User: How does a nanobody grip a surface where greasy side chains lie among polar ones that need partners once water is displaced? The target is the EIIA component of the glucitol/sorbitol phosphotransferase system of Ligilactobacillus equi, or possibly one domain of it.

Target: MREGEEMLTIEIQSVGPKIKPTKDNFLILFKDDAPDSIKEVALIHNYQGDFPADYLKVGTKISFGQSQYTITKVGDLVTANLNEIGHTVFYFQDVPGDEAIMHNGIYLSPAQTPSLVAGDKIIFH

Starting nanobody: QVQLQESGGGLVQAGGSLRLSCAASERTSSIQSMGWFRQAPGREREFLAQISWSYGSTYYAESVKDRTTISRDNAKNTVYLEMNNLNADDTGIYFCAASFILGVVGAEYYQYWGQGTQVTVSS

This is the structural model for those sequences.
């Protein structure tokens, strides 16, 4: 639990038109310098700050728009990729066995992919 | 921009092994992962393995994980695929691919593709 009432807020600039939240159990997050092909399949943001490890641990609450989730597992490359290039994958599924953990993945409960639009926020509580 | 060239295909005896190489013409800071796929005649491209370009972390399709290794040599901009205990179902065209994304494995998430190298397993 982080000290104080700090939150990290990311505004979604665009939602890739090929994202299928009723079929996909994941959402790709990528910074706004992504090529057009990535913008078609990802949530795009322009957050310029750091992603401190305190926000990226099991038990952290994350809001996607109006929907709230809890981190259940964090891949060992998530902190580096978020801080270096603003990229991770959110998985809305039960944590798989250790051999199947995606190294750049944040696993979340409940297993229900949110539907999002530009202007929605991703908030790490 | 990035060109990928596979090599190492050919005829292999059942029970044998393959080792494929994929040379990238350059490395851009945007490429996050490399992967191997294969396509048997009449079938869709099948994901085999993905490796993080910068960190070397690996991920394998369940169907091949017990006999497959993906590896890299960043000094040579090259990715390798080793697969052991081959059988006829392993016959197909093997493709190297590169992605700006790390963590999803569908072919639609890869931006650069090699031309493929044929592997044929004989009994």
């Amino acid at each position: 639990m982080r000290e104080g009432e700090e939150m990290l807020t990311i505004e979604i600039q665009s939602v890739g038109p090929k994202i299928k939240p009723t079929k996909d159990n994941f959402l790709i997050l990528f910074k706004d310098d992504a090529p057009d092909s990535i913008k078609e399949v990802a949530l795009i943001h322009n957050y310029q700050g750091d992603f401190p490890a305190d926000y990226l641990k099991v038990g952290t609450k994350i809001s996607f728009g109006q929907s709230q989730y809890t981190i259940t597992k964090v891949g060992d490359l998530v902190t580096a990729n978020l801080n270096e290039i603003g990229h991770t994958v959110f998985y809305f599924q039960d944590v798989p066995g250790d051999e199947a953990i995606m190294h750049n993945g944040i696993y979340l409960s409940p297993a229900q992919t949110p539907s999002l639009v530009a202007g929605d926020k991703i908030i790490f509580h | 921009q990035v060109q990928l060239q596979e090599s190492g295909g050919g005829l292999v005896q059942a029970g044998g092994s393959l080792r494929l190489s994929c040379a990238a013409s350059e490395r851009t800071s945007s490429i996050q992962s490399m992967g191997w796929f294969r396509q048997a005649p009449g079938r869709e491209r099948e994901f085999l393995a993905q490796i993080s370009w910068s960190y070397g972390s690996t991920y394998y399709a369940e169907s091949v994980k017990d006999r497959t290794t993906i590896s890299r040599d960043n000094a040579k901009n090259t990715v390798y695929l080793e697969m052991n205990n081959l059988n006829a179902d392993d016959t197909g065209i093997y493709f190297c691919a590169a992605s700006f994304i790390l963590g999803v494995v569908g072919a639609e998430y890869y931006q650069y593709w090699g031309q493929g190298t044929q592997v044929t397993v004989s009994s």

Model: It has to cover the nonpolar patches while supplying hydrogen bonds. Every structure and binding effect here is computed, not measured. Numbering is sequential along each chain, with no antibody scheme.

The nanobody's CDR3 lies across the target's strands, around I28, H87 and Y91. CDR1 and CDR2 meet the target helix bearing A80 and E84, and CDR2 also reaches the loop around target M102. Each mutant is made from the best design so far, the incumbent, and compared with it.

User: What does G103V in CDR3 do?

Model: It is far inferior by the score. The glycine's backbone hydrogen-bonds to target Y91, but with valine the complex cannot be modelled reliably. Branching right beside the backbone may crowd this spot or restrict the loop's shape.

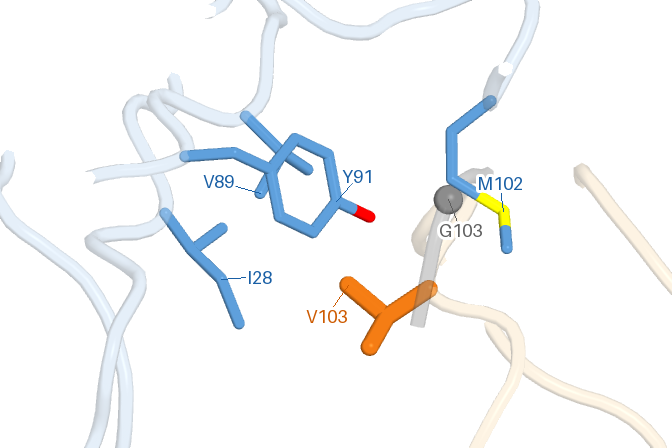
G103V near target V89, Y91 and M102, with the old side chain gray, the new one orange and target residues blue. In every panel, a dashed line is a polar contact in that particular model; only those that persist from model to model count as bonds in the text.

User: And L102F, next door?

Model: Predicted affinity decreases. Leucine rests against target N104 and makes backbone hydrogen bonds to it and to H87. Phenylalanine keeps these and also reaches target L77 and H103, while binder Q111 gains a hydrogen bond to target S37. The added contacts leave the decline unexplained.

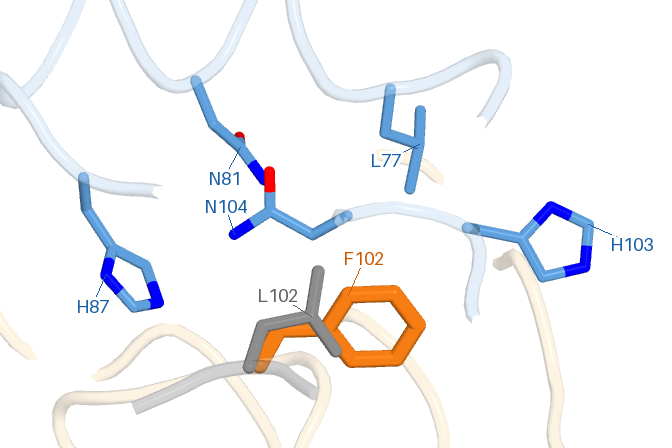
L102F with target L77, H87, H103 and N104.

User: How does G103M fare?

Model: It is predicted to destabilize the complex greatly. Methionine keeps the backbone bond to target Y91 and adds contact with target M102 and H103. However, binder L102 loses its backbone bond to target N104, and framework K65 loses its salt bridge to target E99. Accommodating the long side chain probably shifts the nanobody.

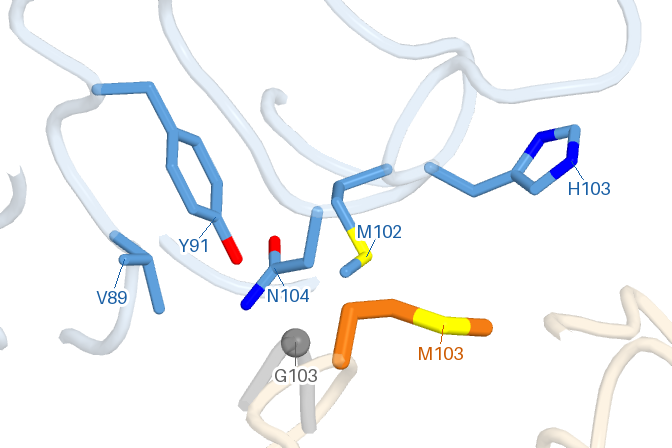
G103M with target Y91, M102, H103 and N104.

User: What about Q32N in CDR1?

Model: This mutant is superior by the score and becomes the incumbent. Glutamine leans against target I85, whereas asparagine hydrogen-bonds to N81 on the same helix. Shortening the side chain by a carbon seems to bring its amide into register with a polar partner.

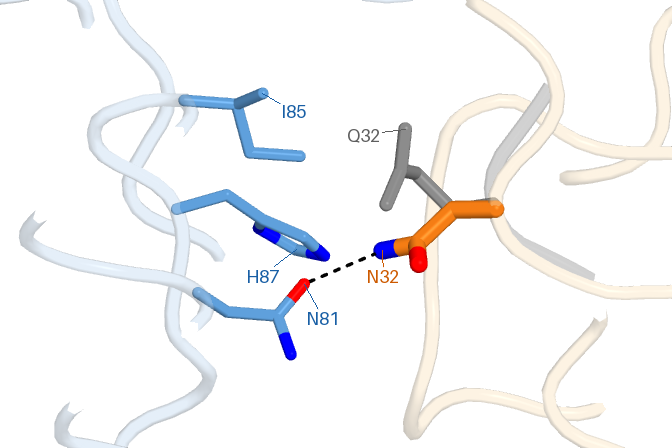
Q32N with target N81, I85 and H87.

User: What happens with Y55L in CDR2?

Model: Predicted affinity decreases sharply. Tyrosine lies along target L77 and A80 and hydrogen-bonds to E84, suiting a helix face that is partly greasy and partly charged. Leucine retains only L77, and binder N32 loses its bond to target N81. Both the ring's reach and its hydroxyl may matter.

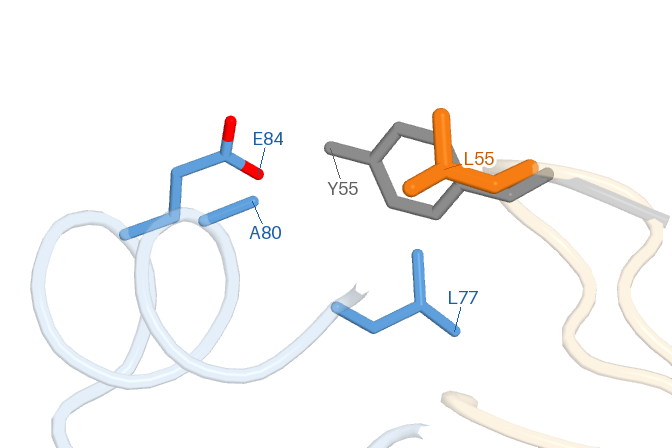
Y55L with target L77, A80 and E84.

User: And Y109F in CDR3?

Model: The replacement is predicted to destabilize the complex. Either ring sits against target F26, I28 and V41, but binder F100 loses contact with target F30, and binder Q111 with target I38. The hydroxyl may help position the loop, although the ring's own contacts show no reason for it.

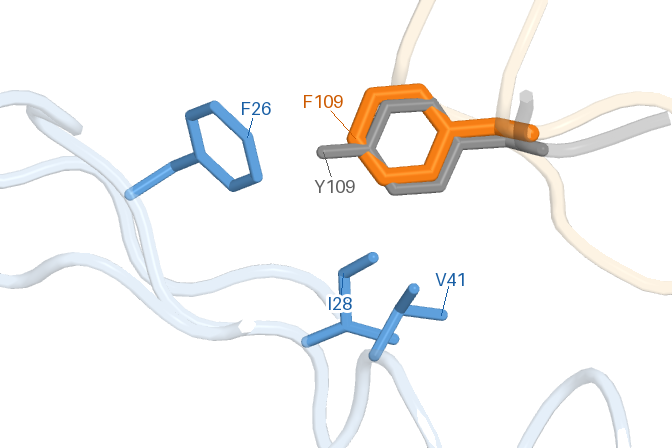
Y109F with target F26, I28 and V41.

User: What comes of I101Q, also in CDR3?

Model: By the score it is far inferior. Isoleucine nestles among target I28, F30, I38 and H87, a largely nonpolar pocket. The mutant yields no trustworthy binding arrangement, so its contacts are unknown, but burying an amide there would plausibly cost water bonds that the pocket cannot replace.

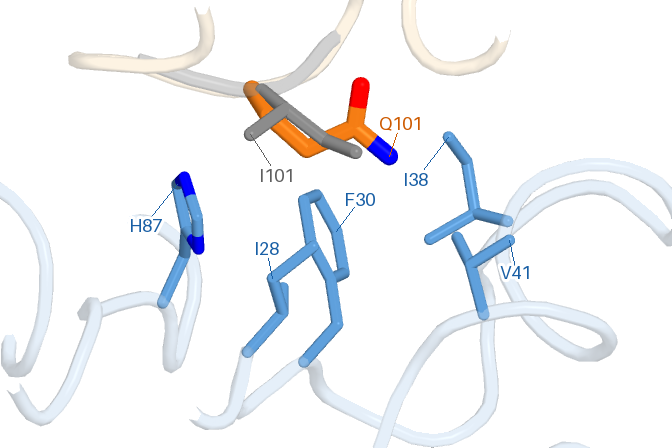
I101Q laid onto the earlier design's pose, with target I28, F30, I38 and H87.

User: How about T58R/G103P, in CDR2 and CDR3?

Model: The pair is far inferior by the score, and its placement on the target is uncertain. In the incumbent, T58 only grazes target H103, and G103 bonds through its backbone to target Y91. Proline stiffens the backbone and removes its amide hydrogen, while arginine adds bulk and charge. Either could be responsible.

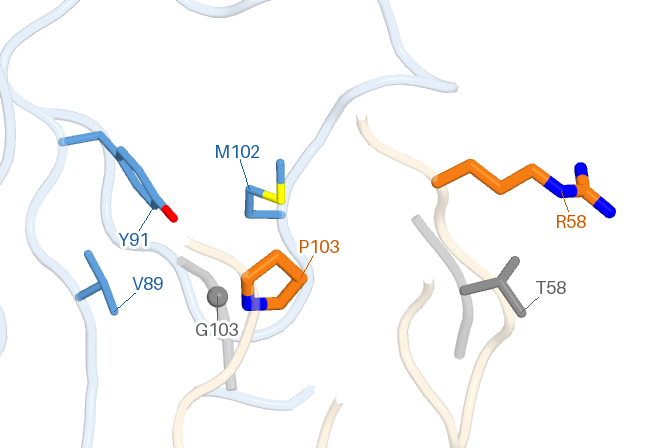
T58R/G103P, shown with target V89, Y91 and M102.

User: And L102F/G103R?

Model: Again the mutant is far inferior by the score, with no dependable model of the complex. These positions normally supply backbone bonds to target H87, N104 and Y91. L102F is already unfavorable alone, and the deeper fall suggests that arginine adds trouble, consistent with limited room at binder position 103.

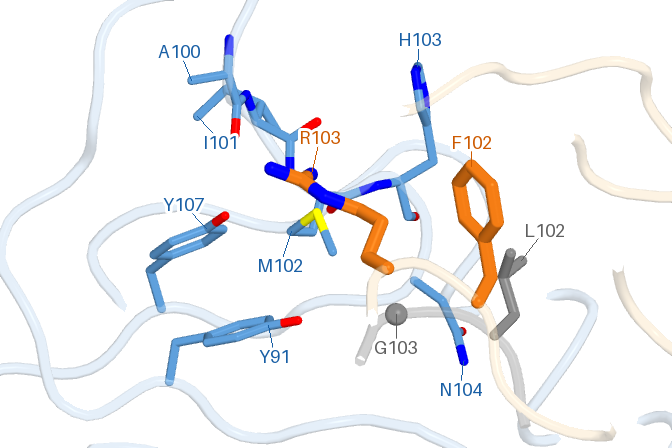
L102F/G103R laid onto the earlier design's pose, with target Y91, M102, H103 and N104.

User: What does Y59R do in CDR2?

Model: A large decrease in affinity is predicted. Tyrosine covers target A100 and M102, while arginine touches only M102 and gains no salt bridge. A flexible, charged chain is probably a poor substitute for a flat ring on this nonpolar patch.

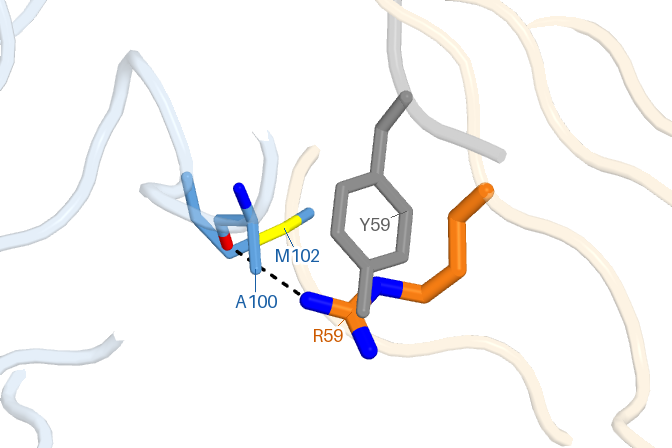
Y59R with target A100 and M102.

User: What about F100L in CDR3?

Model: Predicted affinity increases, and this mutant takes over as incumbent, keeping N32. Leucine touches target F30, P35 and I38, just as phenylalanine does. The contacts do not explain the gain, though a smaller hydrophobic side chain may settle there more comfortably.

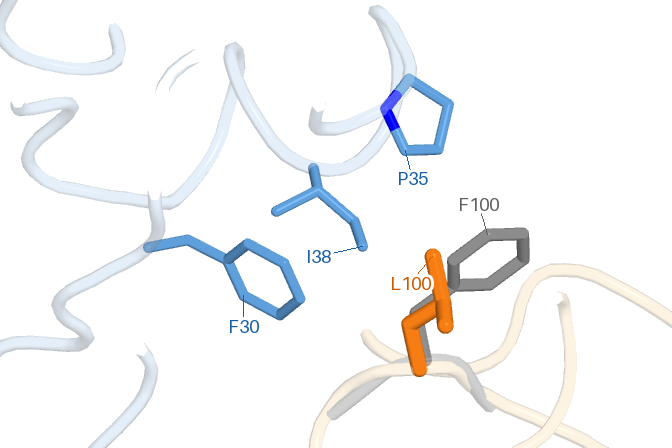
F100L with target F30, P35 and I38.

User: How does S52Y/Y55F in CDR2 compare?

Model: It is inferior by the score. Serine hardly reaches target L77, whereas Y52 contacts L77, H103 and N104 and hydrogen-bonds to the N104 backbone. F55 keeps target L77 but gives up A80 and the bond to E84.

Elsewhere, binder N32 loses its bond to target N81, and binder L102 its backbone bond to target N104. Side-chain contact with target H87 passes from binder I101 to L102. The new contacts apparently fail to repay the lost bonds, but the two replacements cannot be judged separately.

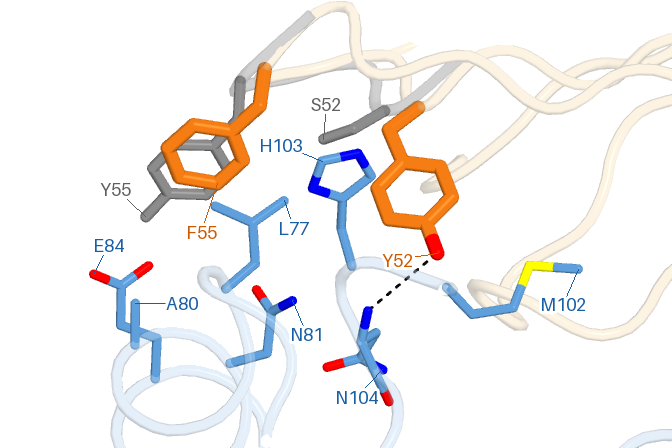
S52Y/Y55F with target L77, A80, E84, H103 and N104.

User: And N32I/Y59I, in CDR1 and CDR2?

Model: Together they are predicted to destabilize the complex severely. I32 cannot make asparagine's hydrogen bond and merely brushes target N81, while I59 keeps target M102 but loses A100. Binder Y55 also loses target A80 and its bond to E84, and the salt bridge from binder K65 to target E99 breaks. The disruption is widespread and cannot be assigned to one replacement.

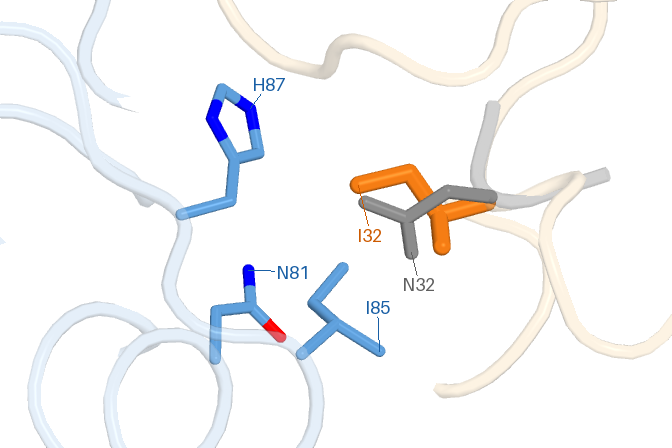
N32I with target N81, I85 and H87.

User: What is the effect of I101V in CDR3?

Model: Predicted affinity decreases steeply. Valine still meets target F30, I38 and H87 but, being a carbon smaller, no longer reaches I28. Taken with the glutamine mutant, this suggests that the pocket needs a side chain both nonpolar and large enough to fill it.

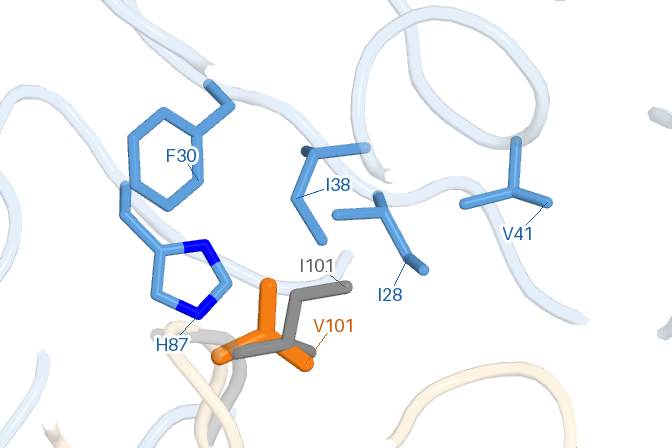
I101V with target I28, F30, I38 and H87.

User: What about S57G/G103S, in CDR2 and CDR3?

Model: The pair is predicted to stabilize the complex and joins N32 and L100 in the new incumbent. S103 keeps the backbone bond to target Y91, touches target M102 and N104, and hydrogen-bonds to the backbone of target H103 and N104. Serine may be small enough to fit where larger residues do not, while offering a hydroxyl.

G57 gives up most of serine's contact with target H103, but neighboring binder T58 gains a backbone bond to it. Binder Y55 adds close contact with target E84, and binder L102 loses its backbone bond to target N104. The credit belongs to the pair, since neither replacement appears alone.

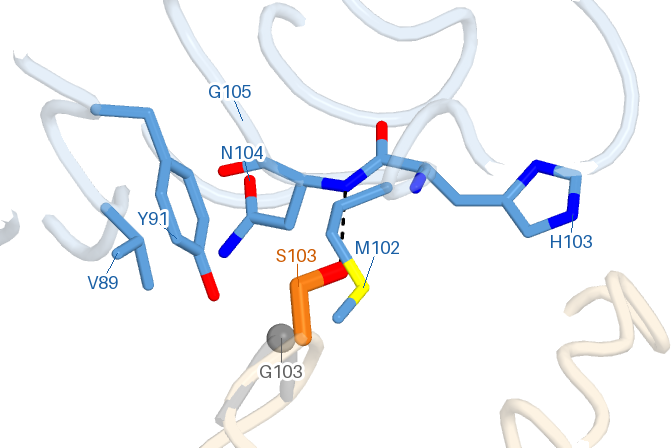
G103S with target Y91, M102, H103 and N104.

User: And G57T/S103G?

Model: This mutant is inferior by the score. Threonine contacts target L77 and H103, where glycine offers very little. G103 keeps the bond to target Y91 but sheds serine's other interactions, and binder L102 regains its backbone bond to target N104. Binder N32 slips off target I85, and binder Y55 loses close contact with target A80 and E84. Losing serine's bonds may hurt, but threonine could also be displacing CDR2.

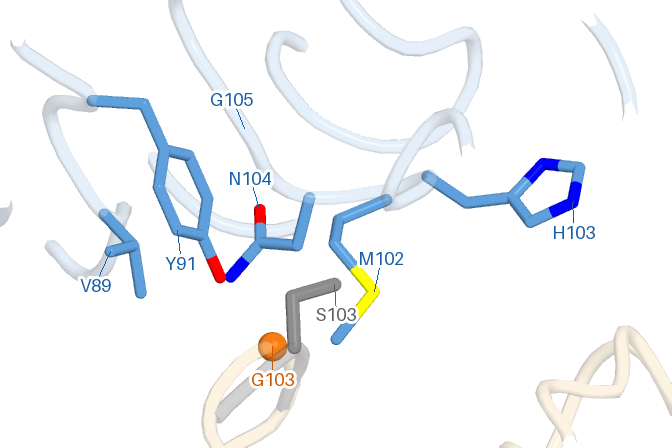
S103G with target Y91, M102, H103 and N104.

User: What does Y59F do in CDR2?

Model: Predicted affinity is essentially unchanged, so the incumbent stays, with Y59. Phenylalanine covers target A100 and M102 as tyrosine does. Given that arginine and isoleucine both lose A100, the ring appears to matter here and the hydroxyl hardly at all.

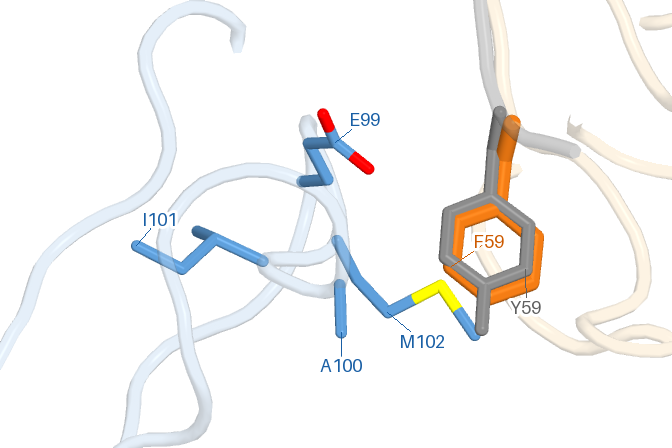
Y59F with target A100 and M102.

User: Which design is best overall?

Model: The one carrying Q32N/S57G/F100L/G103S. It is far superior to the start by the score, and its interface is modelled with confidence.

Final nanobody: QVQLQESGGGLVQAGGSLRLSCAASERTSSINSMGWFRQAPGREREFLAQISWSYGGTYYAESVKDRTTISRDNAKNTVYLEMNNLNADDTGIYFCAASLILSVVGAEYYQYWGQGTQVTVSS

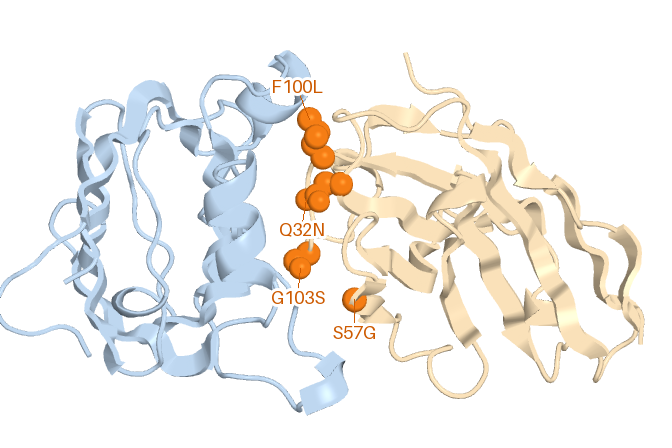
The whole final complex, with the target pale blue, the binder pale orange and side chains that differ from the start as orange spheres.

User: What does this target want from a binder?

Model: The predictions favor a closely fitted, nonpolar CDR3 over the target patch formed by F26, I28, F30 and I38. On the binder, that means leucine over phenylalanine at 100, isoleucine at 101 and tyrosine at 109, with V104, never varied, alongside. Binder positions 102 and 103 supply backbone bonds to target H87 and Y91. Leucine is preferred to phenylalanine at 102, and 103 should stay small, with serine favored when paired with G57.

Around that core, the predictions favor binder N32 for its bond to target N81, and binder Y55 for spanning the helix to target E84. Binder position 59 suits an aromatic ring over target A100 and M102, with or without a hydroxyl. Framework K65 pairs with target E99, though its contribution is not isolated.

They argue against bulk or branching at binder position 103, a smaller or polar residue at 101, and removing the rings at 55 or 59. Extra contact alone is no guide, since several mutants touch more of the target yet have lower predicted affinity.